User: How can a small helical protein grip a site that mixes aromatic rings, charged side chains and loops? The target is an aminoglycoside acetyltransferase from the Terrabacteria group, and the design is a 63-residue minibinder.

Target: MDIRRAQPDDFPYLKPMLLDMGFVDHPAALETRFAHFCADPFHHLFVALRAEERLGYAAVHDYGPHLRSGDRHRTAKLDDLYTRPDARRQGVGRALMRGVEAWAQTAPVRYVFWYANQREAGPAYRAMGYAAQPSGQEGYDFFEIDLGNPDLRLPHALRGS

Starting binder: MMSKEEFLELLSEAYSGFNEFISENKDSLSADEMYALKSQFDEFIFELRIAHRDGKLPYRRRI

Here is the predicted structure of the unmutated complex.
Amino acid sequence: MDIRRAQPDDFPYLKPMLLDMGFVDHPAALETRFAHFCADPFHHLFVALRAEERLGYAAVHDYGPHLRSGDRHRTAKLDDLYTRPDARRQGVGRALMRGVEAWAQTAPVRYVFWYANQREAGPAYRAMGYAAQPSGQEGYDFFEIDLGNPDLRLPHALRGS
Amino acid sequence: MMSKEEFLELLSEAYSGFNEFISENKDSLSADEMYALKSQFDEFIFELRIAHRDGKLPYRRRI
């Protein structure tokens, strides 16, 4: 299974996935927005492939640097992690998160964070080895990768295992 | 410095205020606008977590 950056020609395959995620405003403009996100320096889209079959995607939003402090606390949010229903429980989500982690290790970010519902996506993140933390919001856990903290950097070393 | 318990109370109050704002304005906001507001709010909350971890949040006091 291969993980790479999404490209505009992935859109026909990812469009059903984006619609299944929901909350799509102006769906007639979705293709144009997708192409802009593929090129945007602060949005990072990853696609999971098996041969030519697209199995899922991840979307990351890098909040960018501060002029005076630079990248000291440079932070990104994992906005989406999606696996096609017929490709679930095949390690697609784990492979996508490995891609996000590999990107974060070469990017100027210190943190990647996200929230997950405790009864739905949360168990999957815990099974991947990420630590659930209190979010301050009932029913949700907070999750993060902190590249400056070994206990939160990479929940399990998949390389050389 | 702010305790873990006081910090979690602060986060709960912040989410309650944000959620009330969204609820009161949901009929006038598009999904894109709500996403943008949530994205900025989540970043703000994460900055508070950093400040708390670094011992930079004082405990609450009355003025």

Model: It has to cover nonpolar surface while finding partners for the polar groups it buries. Every structure and effect discussed here comes from computational prediction, not measurement. Each mutant is compared with the working design, the best binder up to that point.

User: Binder Y35, in the second helix, hydrogen-bonds to target D79. How would Y35R shift binding?

Model: Probably very little, so Y35 stays. Arginine instead reaches the target's F23 backbone and forms a salt bridge with its D25, apparently an even trade.

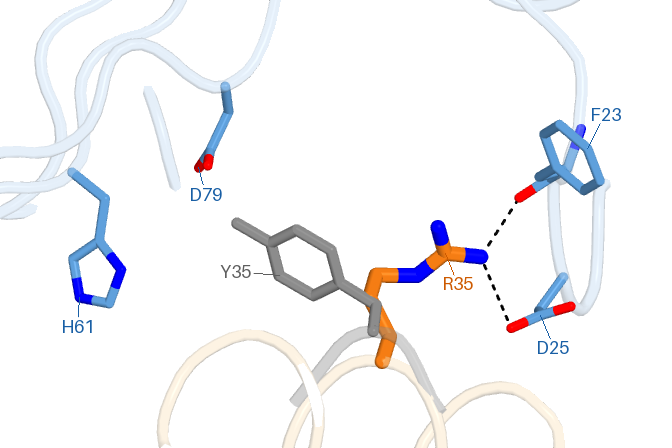
Y35R, with the old side chain gray, the new one orange, and target F23, D25, H61 and D79 blue. Here and below, any dashes link polar atoms that lie close in one sampled model; the text goes by what most predictions agree on, which may be fewer bonds.

User: Farther along that helix, R53 forms a salt bridge with target E144. Is R53L tighter or looser?

Model: Much looser, by prediction. No reliable bound arrangement emerges, plausibly because leucine cannot pair with the carboxylate.

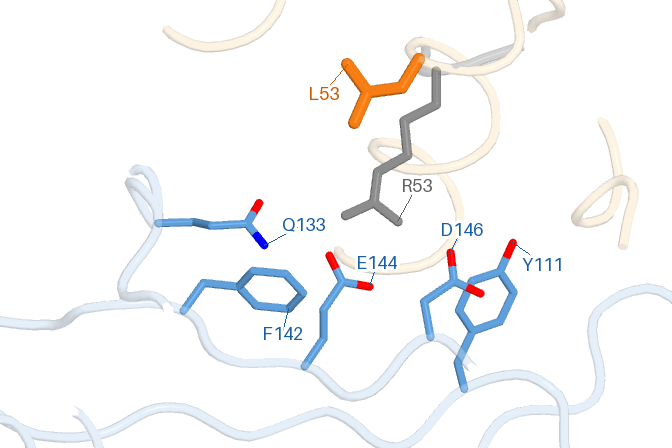
R53L overlaid on the working design's pose, near target Y111, E144 and D146.

User: Loop residue S30 only grazes target D25. Does S30A improve the fit?

Model: No, predicted binding worsens sharply, and the binder's placement becomes uncertain. That faint contact does not explain so large a loss.

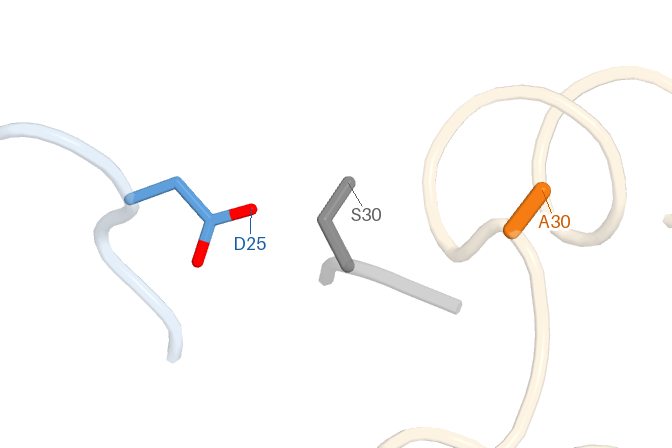
S30A overlaid on the working design's pose, beside target D25.

User: R49, in the second helix, hydrogen-bonds to the target's P134 backbone and rests on its F142, while R53 pairs with target E144. Should R49V/R53Y go into affinity maturation?

Model: No, it is expected to undermine binding severely, and no trustworthy complex results. Losing the arginines' polar links may be responsible, but this mutant cannot apportion the blame.

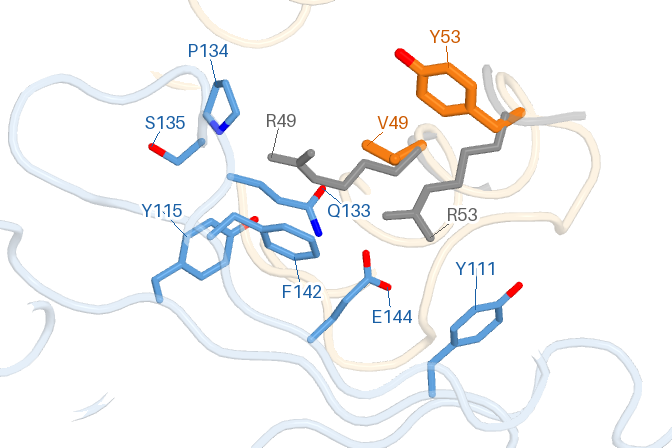
R49V/R53Y overlaid on the working design's pose, near target P134, F142 and E144.

User: E43, midway along the second helix, lies against target Y63. What would E43Y do to binding?

Model: It would probably strengthen it greatly, and it enters the working design. Y43 meets target T75 as well as Y63, although binder I50 loses touch with target H73. An aromatic ring likely covers this uncharged patch better than a carboxylate.

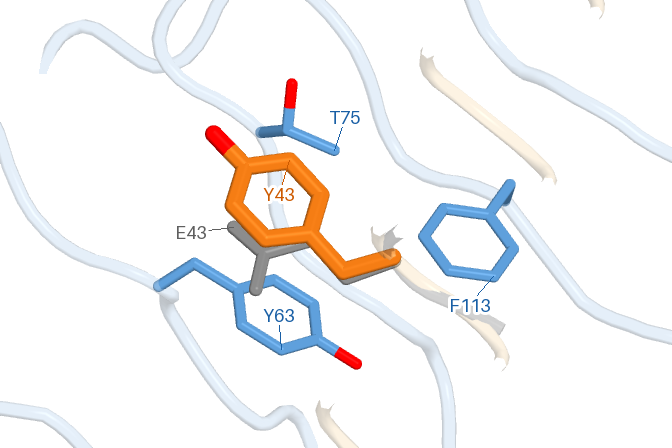
E43Y beside target Y63, T75 and F113.

User: A14, in the first helix, has no consistent target contact, and I45, in the second, just brushes target Y115. Does A14L/I45V bind more tightly or more loosely?

Model: More tightly in the prediction, so both are carried forward. L14 still lacks a steady partner and V45 still brushes target Y115. The contacts do not explain the gain, and neither mutation can be credited alone.

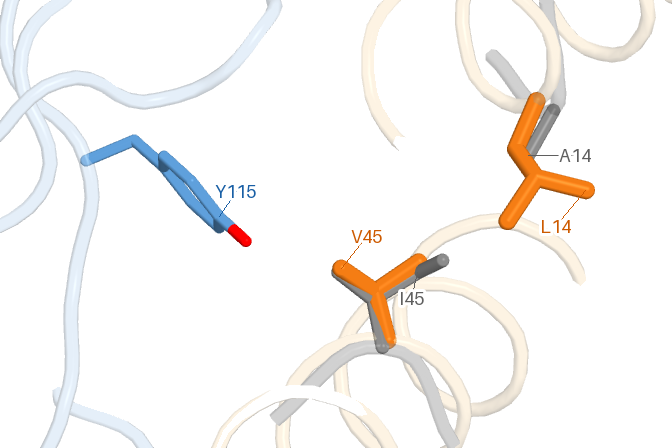
A14L/I45V with target Y115.

User: A31, early in the second helix, sits against target F23. Does A31Y improve complementarity?

Model: No, computed binding is about the same, and alanine stays. Y31 touches target F23 and D25, and the backbones of binder residues 31 and 32 hydrogen-bond to that aspartate, without evident benefit.

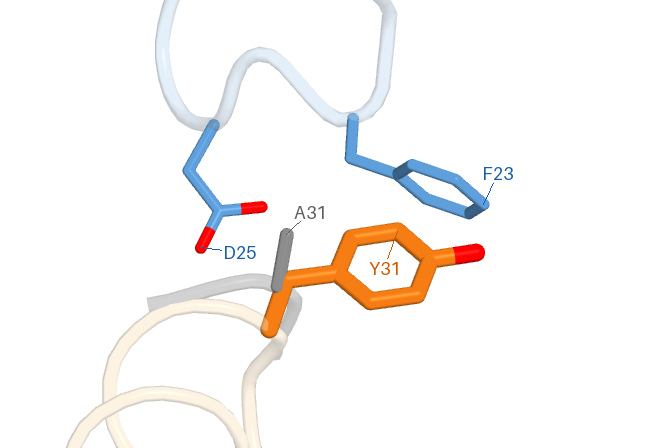
A31Y beside target F23 and D25.

User: Y15, in the first helix, hydrogen-bonds to target Y115 and leans on target Q137. Is Y15F worth including?

Model: Yes, it is predicted to boost binding and joins the working design. F15 gives up the hydrogen bond but nestles against both residues. Binder A31 and D32 gain backbone hydrogen bonds to target D25, and binder Y35 bonds to target H61. The ring seems to matter more here than the hydroxyl, which may be costly to bury.

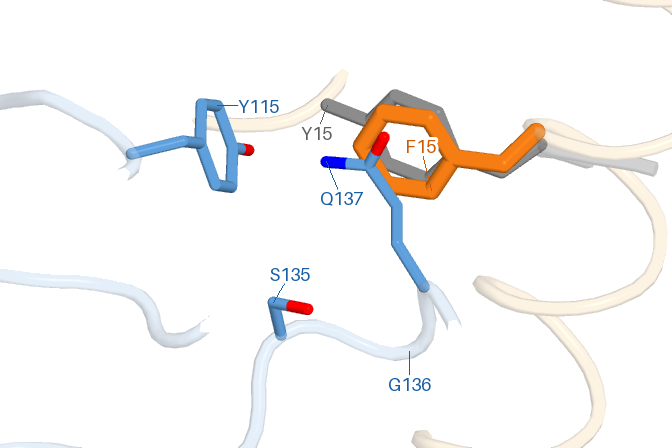
Y15F among target Y115, S135, G136 and Q137.

User: D54, late in the second helix, hardly reaches target H73. How would binding respond to D54E?

Model: It would probably hold steady, so D54 remains. The longer side chain hydrogen-bonds to target H73, but the bonds just gained by binder A31, D32 and Y35 disappear, perhaps cancelling the benefit.

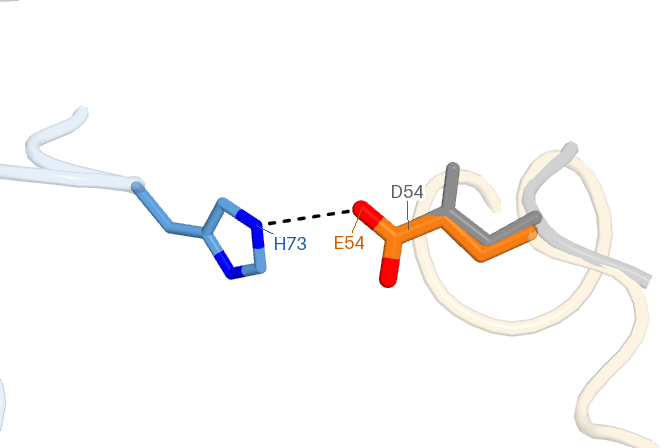
D54E beside target H73.

User: R49 links the target's P134 backbone and F142. Is R49K a tighter or a looser binder?

Model: Far looser, as modelled. Lysine still touches target F142 but hydrogen-bonds to target Q133 instead, and binder Y35 loses its bond to target H61. Positive charge alone seems insufficient; arginine's reach and guanidinium geometry may be what suit this loop.

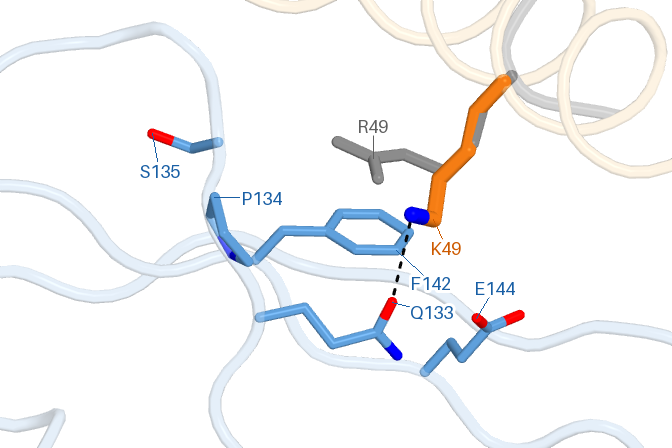
R49K near target Q133, P134 and F142.

User: The backbone of D32, in the second helix, hydrogen-bonds to target D25. Does D32E make a better match?

Model: No, predicted binding is essentially unchanged, and D32 stays. The bond is lost and E32 lies near the like-charged target D25, apparently at little cost.

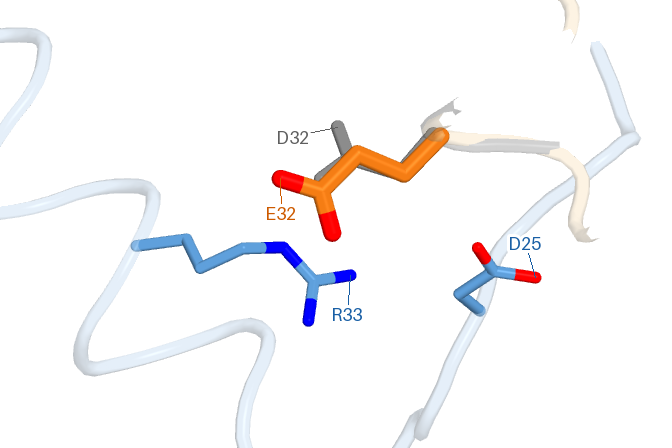
D32E with target D25 and R33.

User: A31 touches target F23, and its backbone bonds to target D25. Should A31R go forward?

Model: It is optional, since computed binding seems unaffected, and it is not kept. R31 lies against target D25, while binder Y35 leaves target H61 and D79 for the F23 backbone. This region seems to accept alternative polar arrangements.

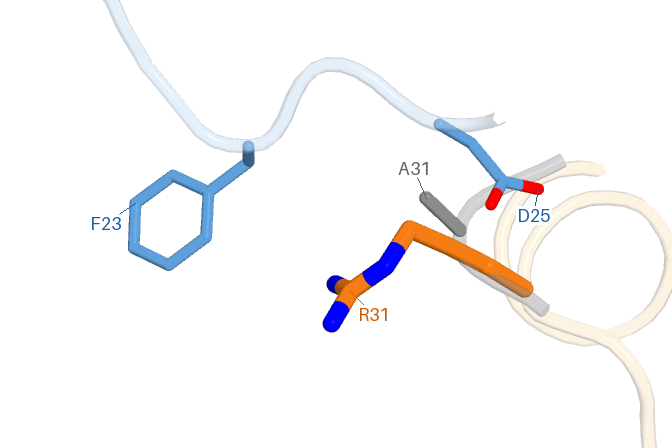
A31R beside target F23 and D25.

User: With A31 against target F23 and D25, and D54 skimming target H73, how would A31Y/D54E shift binding?

Model: Probably not appreciably, so the working design stands. Y31 spreads over target F23, V24 and D25, and E54 forms a salt bridge with target R72. Losses may offset this: binder Y35 parts from target H61, and binder D42 from target Y115.

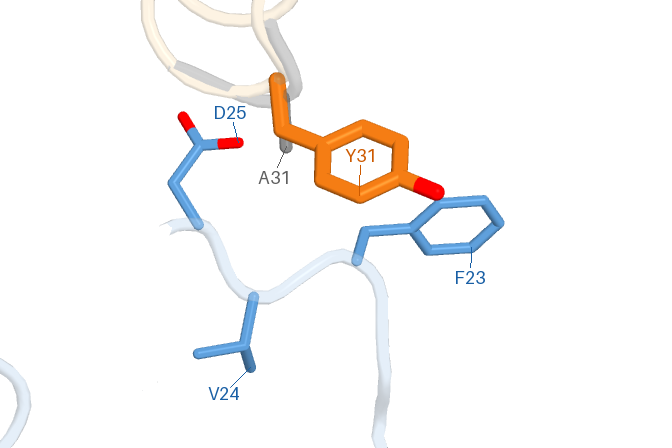
A31Y from the double mutant, with target F23, V24 and D25.

User: F46, in the second helix, sits among target T75, Y111, F113 and F142. Does F46V tighten or loosen the grip?

Model: It is predicted to loosen it greatly. Valine retains target F113 and F142 but loses T75 and Y111, and polar contacts shift elsewhere. It is probably too small to cover this largely aromatic stretch of sheet.

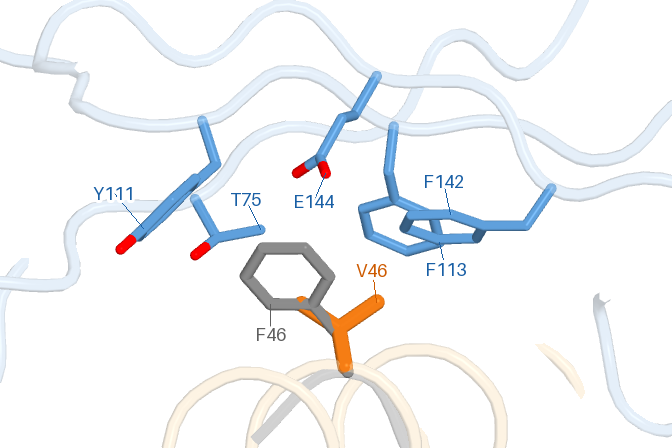
F46V among target T75, Y111, F113 and F142.

User: K38, on the same helix, grazes target Q137, while F46 covers that aromatic patch. Does K38V/F46A improve complementarity?

Model: No, modelled binding is far worse, with no dependable placement. Removing the ring is a likely cause, given F46V, though K38V may contribute.

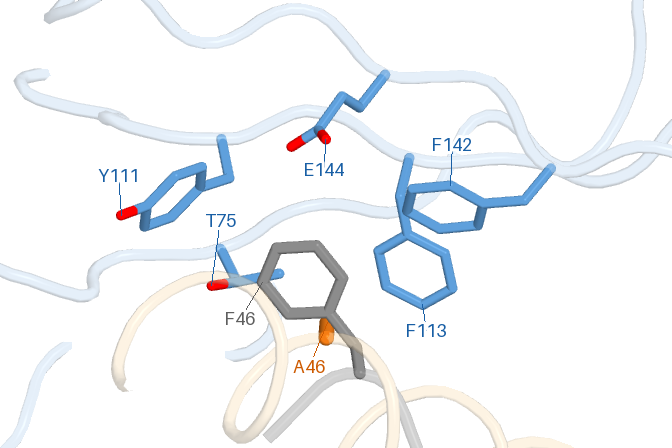
F46A overlaid on the working design's pose, among target T75, Y111, F113 and F142.

User: Does R49I belong in the maturation round, given that arginine contacts target P134 and F142?

Model: No, it is expected to weaken binding badly. Isoleucine keeps contact with target F142, but its side chain cannot hydrogen-bond, and binder A31 and D32 also lose their bonds to target D25. Nonpolar contact alone appears inadequate at position 49.

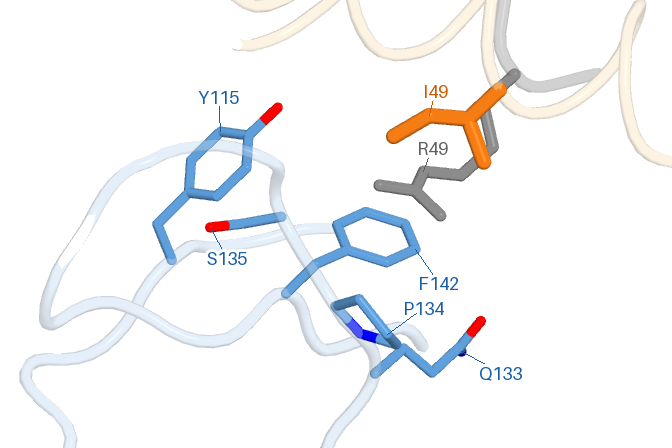
R49I near target Q133, P134 and F142.

User: R53 pairs with target E144. How would R53H change binding?

Model: It would likely weaken it. Histidine finds no lasting target contact, presumably because it is shorter and mostly neutral, and binder Y35 loses its bond to target H61.

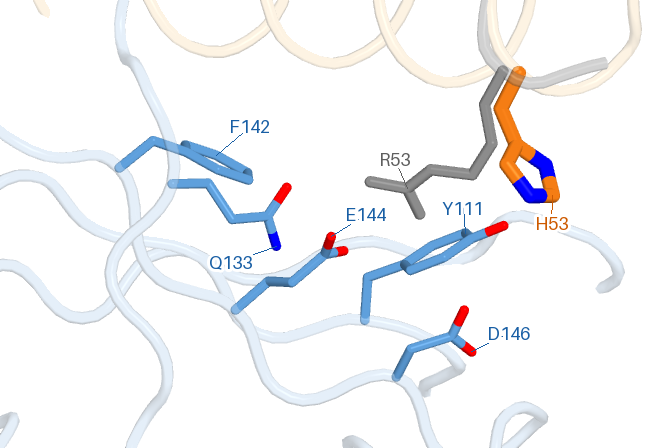
R53H near target Y111, E144 and D146.

User: S39, in the second helix, hydrogen-bonds to target H61 and Y63, and R49 holds target P134 and F142. Is S39Y/R49T tighter or looser?

Model: Looser, by prediction. Y39 hydrogen-bonds to the target backbone at H61, D62 and Y63 and rests against target H61, Y63 and K77. T49 loses target P134 and scarcely reaches F142, while binder A31 and D32 also shed contacts. Losing arginine plausibly drives the decline, but the effect of S39Y alone is unknown.

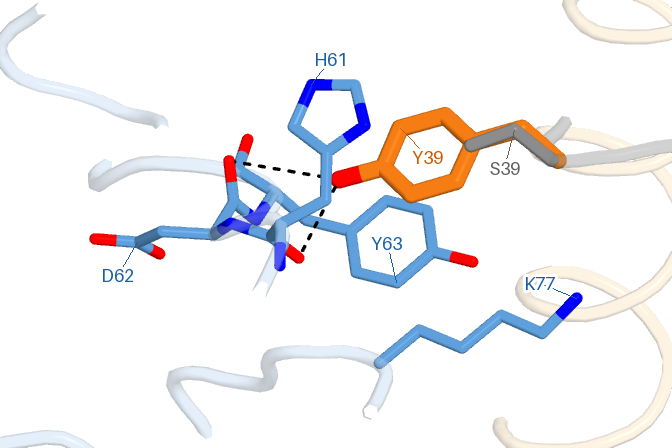
S39Y from the double mutant, with target H61, D62, Y63 and K77.

User: Which design comes out best, and what does this target want?

Model: The best carries A14L/Y15F/E43Y/I45V. It is predicted to bind far better than the start, with a confidently modelled interface.

Final binder: MMSKEEFLELLSELFSGFNEFISENKDSLSADEMYALKSQFDYFVFELRIAHRDGKLPYRRRI

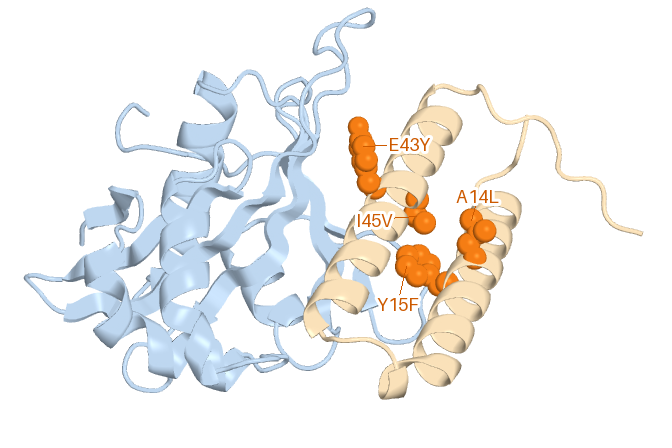
The final complex, with the target pale blue, the binder pale orange and the mutated side chains as orange spheres.

The predictions favor aromatic rings on the binder: F46 over the target's aromatic sheet, Y43 against target Y63 and T75, and F15 against target Y115 and Q137. They also favor arginine at 49, reaching the target's P134 backbone, and at 53, pairing with target E144. Binder S39 hydrogen-bonds to target H61 and Y63, and binder D42 pairs with target K77, though neither is tested alone. L14 and V45 are favored together, for unclear reasons.

The changes to avoid, by these predictions, are shrinking F46, replacing R49 even with lysine, removing the charge of R53, and making S30A. The substitutions tried at binder positions 31, 32, 35 and 54 are tolerated but bring no predicted gain, even when they add contacts.